The target is a DUF3224 domain-containing protein from Candidatus Pelagibacterales.

Target sequence: MKKLLILCVFTLFNTYSFAETGKFNASGMGSWEVNVMDAGNGNMSITYDGNAGLSDKEDGSIFDKSTMHCIGGLTLTSGKFDDETGMCTFYLSDGEKVFINYKGKGTGGVGGSGNFIIIGGTGKYANISGTGFSSRQNLKGKAGMAHSMNQMSGEYTF

Starting binder sequence: NDDEFDKDDLKSQIEEAIEEAGGDKSALRSALVKIFSEAWDKADDPDDIEGLDRLWFALNQAI

This is the structural model for those sequences.
Amino acid sequence: MKKLLILCVFTLFNTYSFAETGKFNASGMGSWEVNVMDAGNGNMSITYDGNAGLSDKEDGSIFDKSTMHCIGGLTLTSGKFDDETGMCTFYLSDGEKVFINYKGKGTGGVGGSGNFIIIGGTGKYANISGTGFSSRQNLKGKAGMAHSMNQMSGEYTF
Amino acid sequence: NDDEFDKDDLKSQIEEAIEEAGGDKSALRSALVKIFSEAWDKADDPDDIEGLDRLWFALNQAI
């Protein structure tokens, strides 16, 4: 009777899915193709499409050794923006994906920062949620490209 | 006024987070994310936003 009860508890435990939480502190360098509509006086519409490779300081972070592909845009008014919105796919080292929405503020050619939310994923990450804060600092590079050092940190649950 | 960005309040929050973390870098990173996310929501002045960006980037890189 004890062995059957222990087996039943062990079986029930193994069939229930427990949420898994983690922290991330990812960093990397990105390169972004940009399109610019220039209206003069520091007024621009900008779209970007680009990629970054990431490493992570937090042990066990799902974002370690991942790549990030982002598409987004922003409007500069006198060289500043507060309306950046973008979406990123993270290609994780286990072959799955995670998706985020990002909102940003900053200065054209200098950098930006903002909050993001994890909106979903594939496979075991289908119900992933989380939030984070991120920042970038622009680097110099080839015309028609934007380059940046990127850092982001936060938490997730799946 | 509690809805406004306040540099002295930000400094105090960072100092308290460092002390409370007691050398636990992962705990400090989590605390800083919350502090800067909230400060960023309050900041409307472009110079304050740039300051937050640079400060968090440097702190996060160092931890």
């Amino acid at each position: 009777m004890k062995k059957l009860l222990i087996l039943c508890v062990f079986t029930l435990f193994n069939t229930y899915s427990f949420a898994e939480t983690g922290k991330f502190n990812a960093s990397g360098m990105g390169s972004w193709e940009v399109n610019v509509m220039d209206a003069g006086n520091g007024n621009m519409s900008i779209t970007y499409d680009g990629n970054a490779g990431l490493s992570d300081k937090e042990d066990g972070s799902i974002f370690d050794k991942s790549t990030m592909h982002c598409i987004g845009g922003l409007t500069l008014t006198s060289g500043k923006f507060d309306d950046e919105t973008g979406m990123c796919t993270f290609y994780l080292s286990d072959g799955e994906k995670v998706f985020i929405n990002y909102k940003g503020k900053g200065t054209g050619g200098v950098g930006g920062s903002g909050n993001f939310i994890i909106i979903g994923g594939t496979g075991k990450y289908a119900n992933i949620s989380g939030t984070g804060f991120s920042s970038r600092q622009n680097l110099k590079g080839k015309a028609g490209m934007a380059h940046s050092m990127n850092q982001m940190s936060g938490e997730y649950t799946f | 006024n509690d809805d406004e960005f306040d540099k002295d309040d930000l400094k105090s929050q960072i100092e308290e987070a460092i002390e409370e973390a007691g050398g636990d870098k992962s705990a400090l990173r989590s605390a800083l994310v919350k502090i800067f996310s909230e400060a960023w929501d309050k900041a409307d002045d472009p110079d304050d936003i740039e300051g937050l960006d640079r400060l968090w980037f440097a702190l996060n890189q160092a931890i």

All structures and binding effects here are computed, not measured, and may be mistaken.

What happens when the binder's Asp53, in helix 3, is mutated to Gln?

Prediction: The variant is predicted to bind better and becomes the baseline. Both side chains lie against the target's Gly112 and Ser113 and hydrogen-bond to Ser135. The longer, neutral Gln trades a backbone hydrogen bond with Gly112 for one with Arg136, apparently outweighing some lost packing at the binder's Trp56.

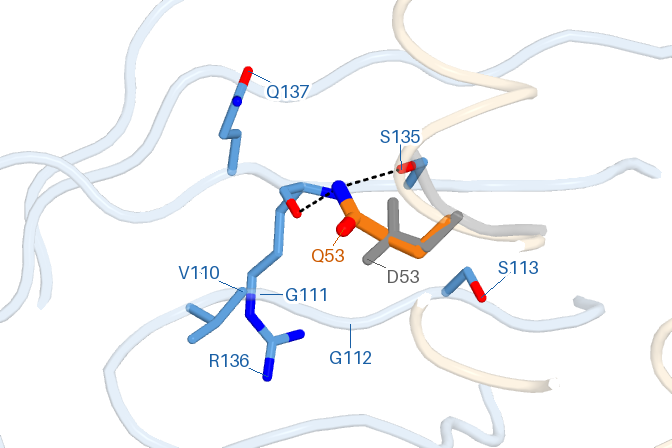
Asp53 to Gln, with the old side chain gray, the new one orange, and target residues including Gly112, Ser135 and Arg136 blue. Dashes in these pictures mark polar contacts in a single prediction; the text counts only contacts that most of the models share.

How does Ser37 to Val, in helix 2, compare?

Prediction: It comes out far behind, with no reliable binding pose. Ser37 hydrogen-bonds to the target's Asn115, which Val's side chain cannot do, and the branched shape may also fit poorly.

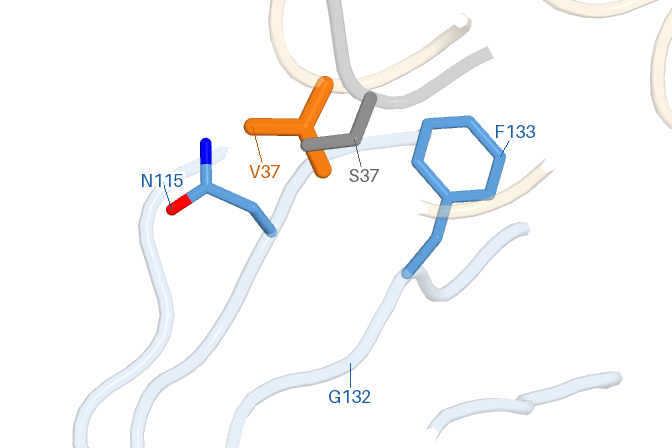
Ser37 to Val near the target's Asn115 and Phe133.

What does Pro46 to Gln do in helix 3?

Prediction: It is expected to hurt greatly, and the binder's placement becomes uncertain. Pro46 rests against the target's Lys80. That contact alone hardly explains the loss, but proline's rigidity may help shape the start of the helix.

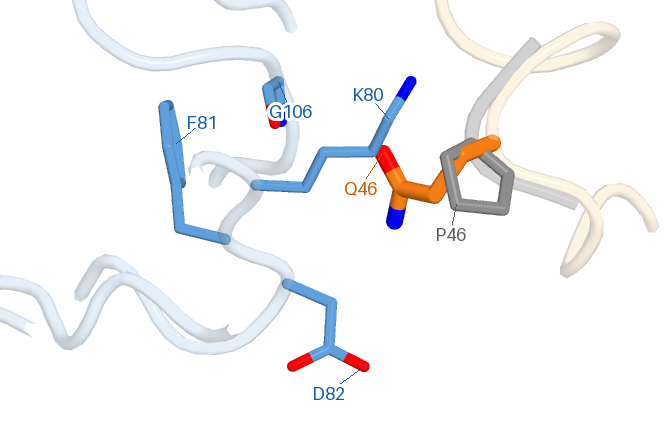
Pro46 to Gln beside the target's Lys80 and Phe81.

What is the effect of Trp40 to Phe, in helix 2?

Prediction: The predicted effect is strongly negative, with no dependable complex. Trp40 covers the target's Lys103 to Lys105, Ser113 to Asn115, and Phe133, and hydrogen-bonds to Ser113. Phe is smaller and lacks the ring NH, so it probably loses both coverage and polar anchoring.

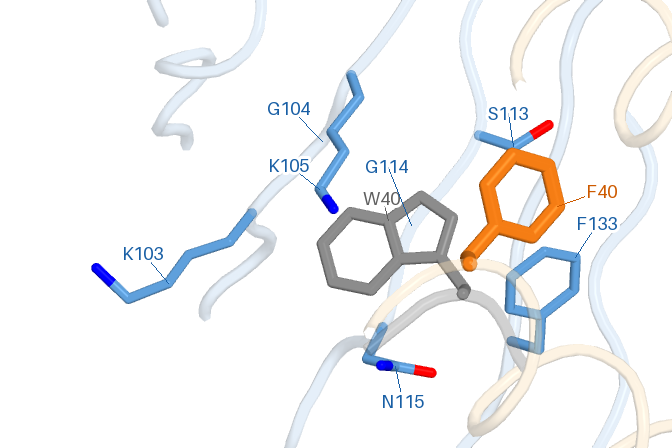
Trp40 to Phe among the target's Lys105, Ser113 and Phe133.

How does Gln61 to Asp, late in helix 3, fare?

Prediction: This variant is predicted to bind worse. Gln61 only grazes the target's Lys57, Met149 and Gln151, and Asp no longer reaches Met149. The binder's Glu50 also loses a hydrogen bond to the target's Thr107. These changes leave the cause unclear, though Asp generally suits helices less well.

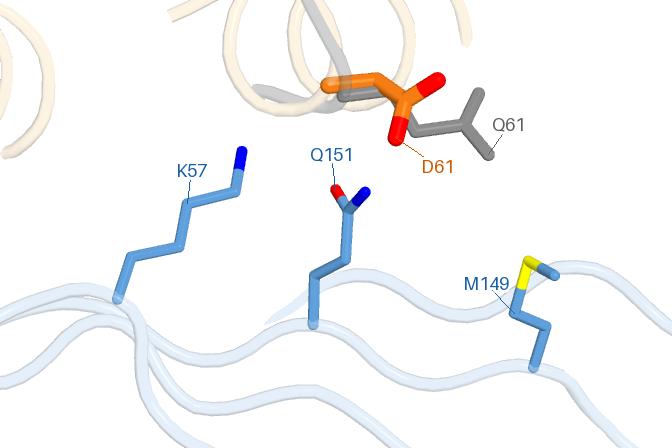
Gln61 to Asp near the target's Lys57, Met149 and Gln151.

What follows from Phe36 to Ile, in helix 2?

Prediction: The mutation is predicted to destabilize the complex severely, leaving no trustworthy pose. Phe36 leans on the target's Phe133. Ile is also hydrophobic, but probably cannot reproduce the reach and flat face of an aromatic ring.

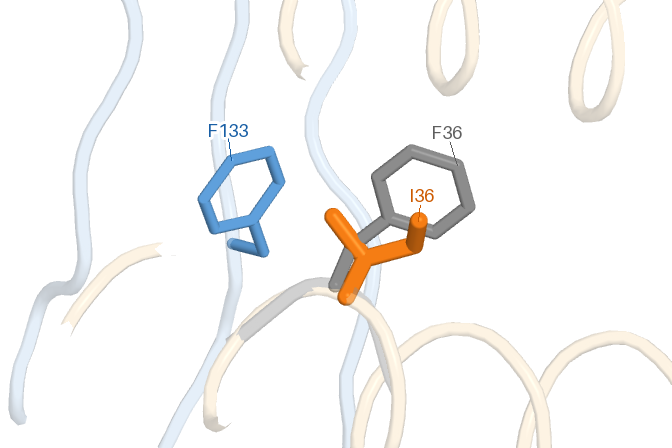
Phe36 to Ile beside the target's Phe133.

What about Phe57 to Thr, in the binder's helix 3?

Prediction: The variant is predicted to bind far better and is the new baseline. Phe lay across the target's Ser135, Arg136, Gln137, Met149 and Gln151, a mostly polar patch. Thr instead hydrogen-bonds to Ser135, replacing the binder's Gln53 as its partner.

Gln53 now bonds to the target's Gly112 backbone, and the binder's Trp56 regains packing against Ser134 and Gln151. Although the binder's Glu50 and Asn60 lose contacts, the smaller residue seems to let the helix settle more favorably.

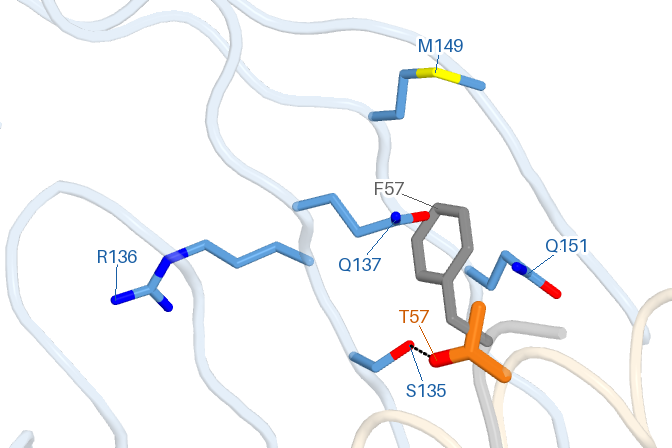
Phe57 to Thr near the target's Ser135, Gln137 and Gln151.

With Thr57 in place, how does Pro46 to Gln fare?

Prediction: Again it comes out far behind, without a credible pose. Pro46 still meets the target's Lys80, and the repeated result suggests that its role does not depend on the binder's residue 57.

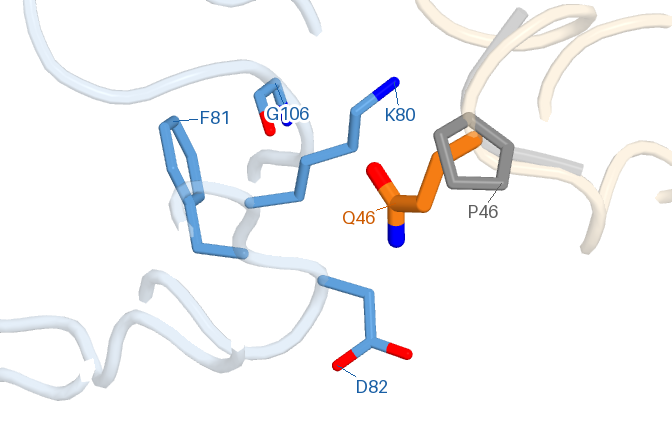
Pro46 to Gln near the target's Lys80 and Gly106.

And Trp40 to Phe on this baseline?

Prediction: It is again expected to hurt badly, and no pose is well supported. Trp40 retains its broad footprint and its bonds to the target's Ser113, which Thr57 apparently cannot make up for.

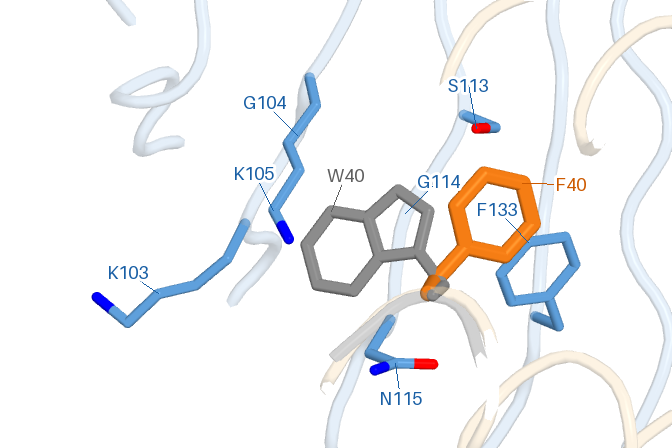
Trp40 to Phe, overlaid on the earlier design's pose, near the target's Ser113 and Phe133.

What does Ala27 to Gln do in helix 2?

Prediction: Predicted binding is about the same, so the baseline stays. Either residue merely brushes the target's Lys23, suggesting a peripheral position with room to spare.

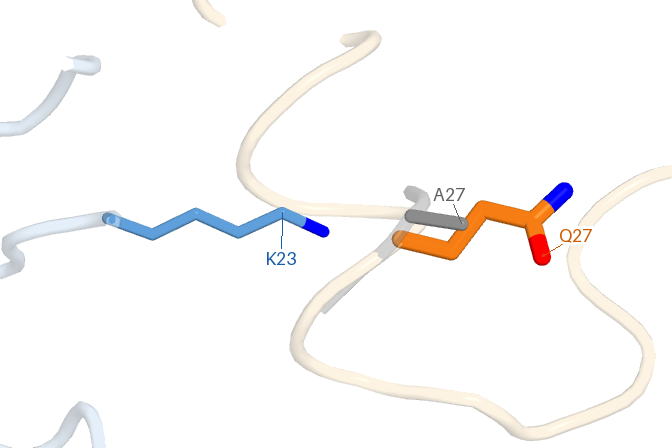
Ala27 to Gln beside the target's Lys23.

How does Trp40 to Tyr compare?

Prediction: The variant is predicted to bind far worse and has no reliable placement. Tyr can donate a hydrogen bond, but from a different spot than Trp. Together with Phe, it suggests that the surface around the target's Ser113 calls for tryptophan's particular size and geometry.

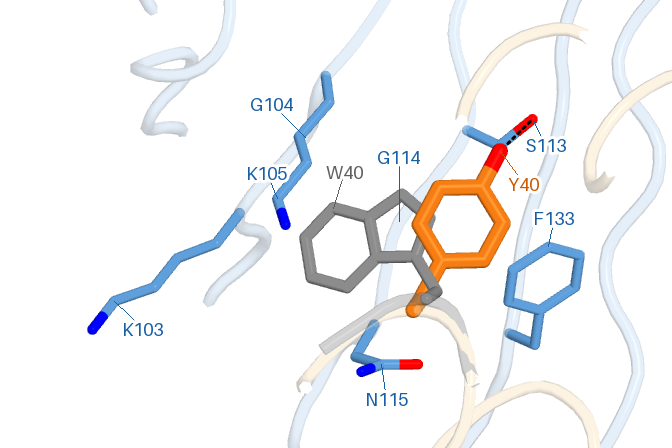
Trp40 to Tyr among the target's Lys105, Ser113 and Asn115.

What happens with Ser37 to Gln?

Prediction: The predicted effect is negative. Gln lies against the target's Asn115 and Phe133 and hydrogen-bonds to Thr131 and the Gly132 backbone. However, the binder's residues 37 and 41 both lose their hydrogen bonds to Asn115, which seem to be worth more than the new contacts.

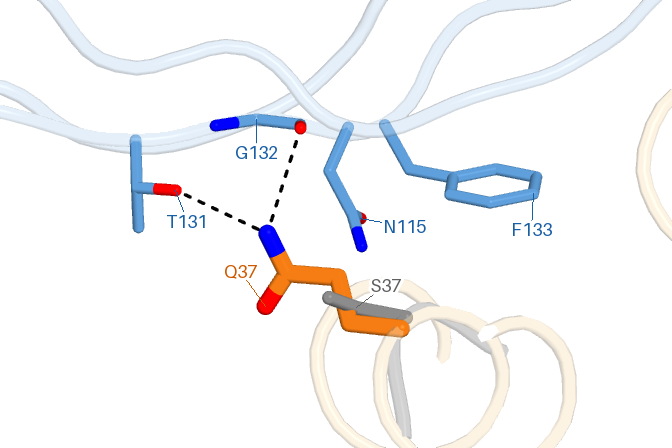
Ser37 to Gln near the target's Asn115, Thr131 and Gly132.

And Ser37 to Gly?

Prediction: It comes out far behind. The backbone hydrogen bond to the target's Asn115 survives, but the side-chain bond goes, and a new bond from the binder's Thr57 to the target's Gln137 does not compensate. Gly may also loosen the helix. Val, Gln and Gly all point to the value of Ser's well-placed hydroxyl.

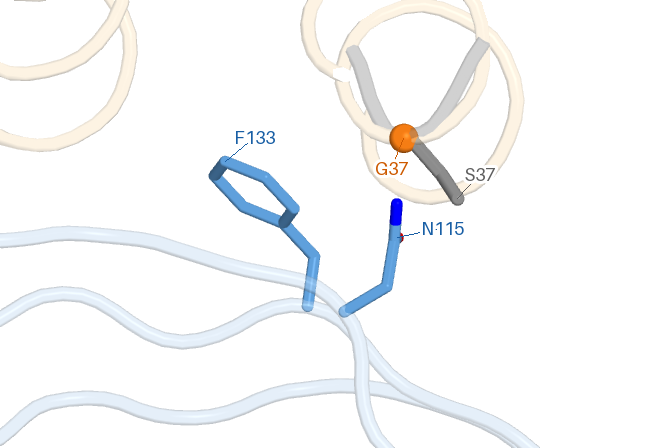
Ser37 to Gly beside the target's Asn115 and Phe133.

What is the effect of Phe36 to Leu?

Prediction: It is predicted to destabilize the complex greatly, leaving the pose uncertain. Like Ile, Leu offers the target's Phe133 an aliphatic partner, strengthening the inference that the ring matters.

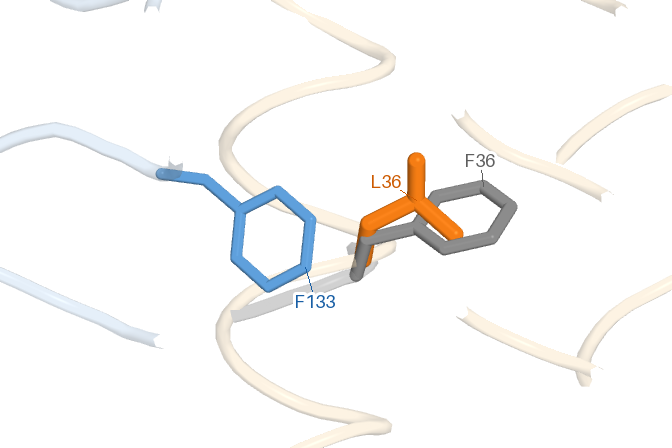
Phe36 to Leu next to the target's Phe133.

What if Gln53 is mutated back to Asp?

Prediction: The reversal is expected to hurt severely, with no convincing pose. Gln53 runs along the target's Gly111 to Ser113 and hydrogen-bonds to the backbones of Gly112 and Arg136. Asp is shorter, and its charged side chain cannot donate hydrogen bonds, so it probably cannot bridge these strands as Gln does.

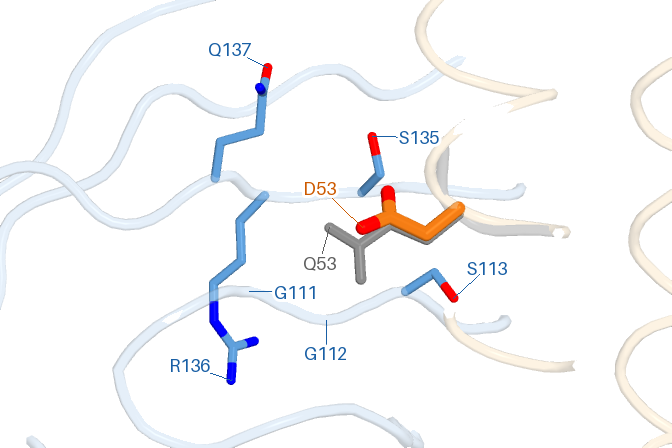
Gln53 to Asp, overlaid on the earlier design's pose, near the target's Gly112 and Arg136.

How does Ile49 to Leu, in helix 3, fare?

Prediction: This variant is predicted to bind far worse. Both isomers sit against the target's Lys105, so the contacts do not explain the drop. The position of the branch may matter for fit.

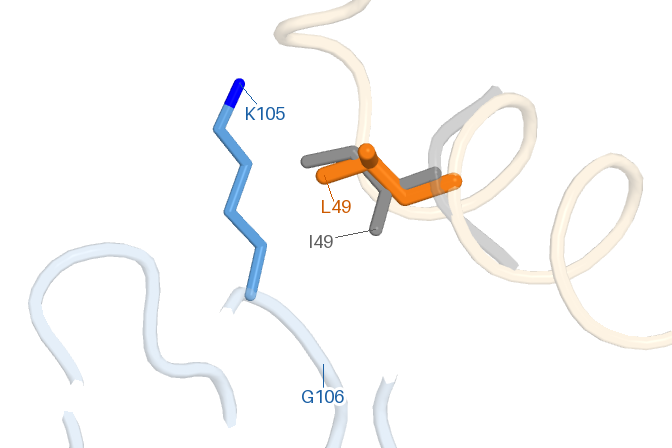
Ile49 to Leu beside the target's Lys105 and Gly106.

What does Val33 to Ala do in helix 2?

Prediction: The mutation is predicted to stabilize the complex and joins the baseline. Val touched the target's Gly132, Ser153 and Gly154, whereas Ala keeps only Ser153. The binder's Ser26 and Ser30 lose hydrogen bonds to the target's Lys23, but Ser30 now nestles against Lys23 and Glu155, and the binder's Lys34 forms a salt bridge with Glu155. Less bulk may let the helix shift toward this acidic residue.

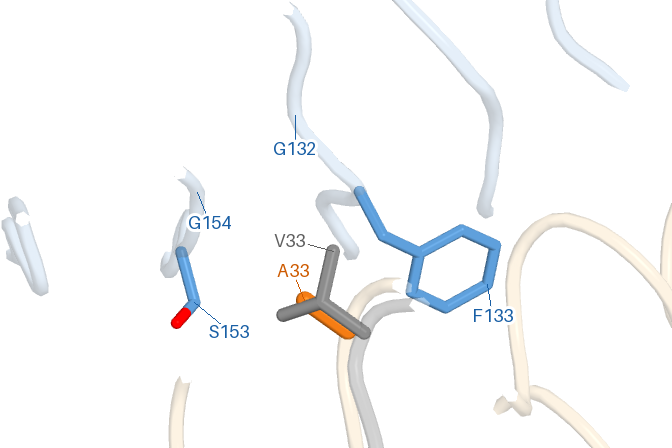
Val33 to Ala near the target's Gly132, Ser153 and Gly154.

What about Trp56 to Leu, in helix 3?

Prediction: The predicted effect is strongly negative, and no dependable pose emerges. Trp56 spans the target's Phe133 to Ser135 and Gln151 to Ser153. Leu is probably too small to cover both strands.

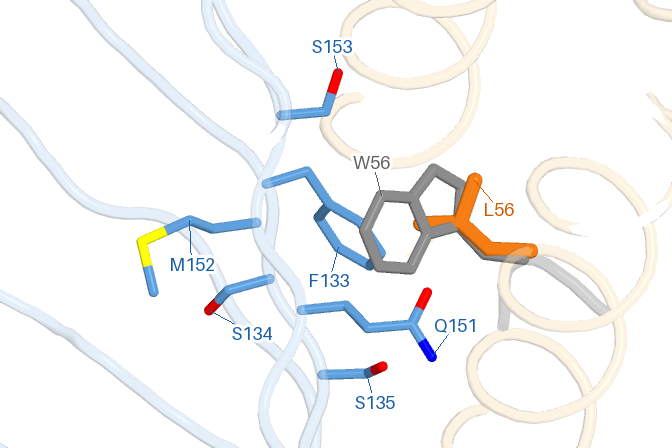
Trp56 to Leu, overlaid on the earlier design's pose, near the target's Phe133 and Gln151.

The best design combines Asp53 to Gln, Phe57 to Thr and Val33 to Ala. It is predicted to bind far better than the start, with a confidently modelled interface.

Final binder sequence: NDDEFDKDDLKSQIEEAIEEAGGDKSALRSALAKIFSEAWDKADDPDDIEGLQRLWTALNQAI

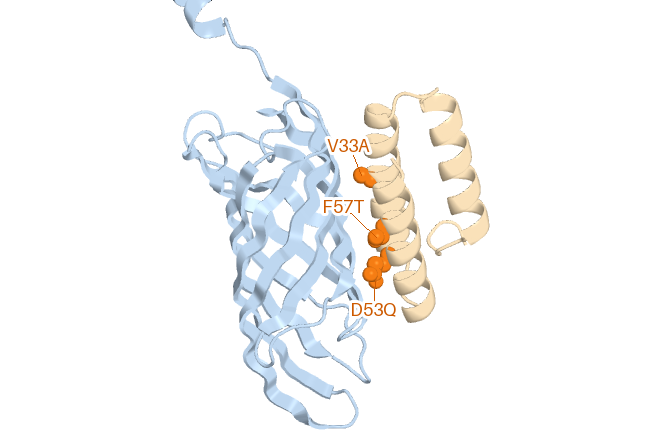
The final complex, with the target pale blue, the binder pale orange, and side chains that differ from the start as orange spheres.

Against this target, the predictions favor an aromatic core: the binder's Trp40 over the target's Gly104 and Gly114, and its Phe36 and Trp56 against the target's Phe133. Around that core they favor precisely sized polar residues, with Ser37 bonding to the target's Asn115, Gln53 to its Arg136 backbone and Thr57 to its Ser135. Binder position 33 does better small, which appears to let Lys34 pair with the target's Glu155.

The predictions also favor keeping the binder's Pro46, Ile49 and Gln61, while position 27 accepts Ala or Gln. They argue against shrinking the core aromatics, replacing Ser37, putting Asp at 53 or 61, and placing a bulky Phe at 57.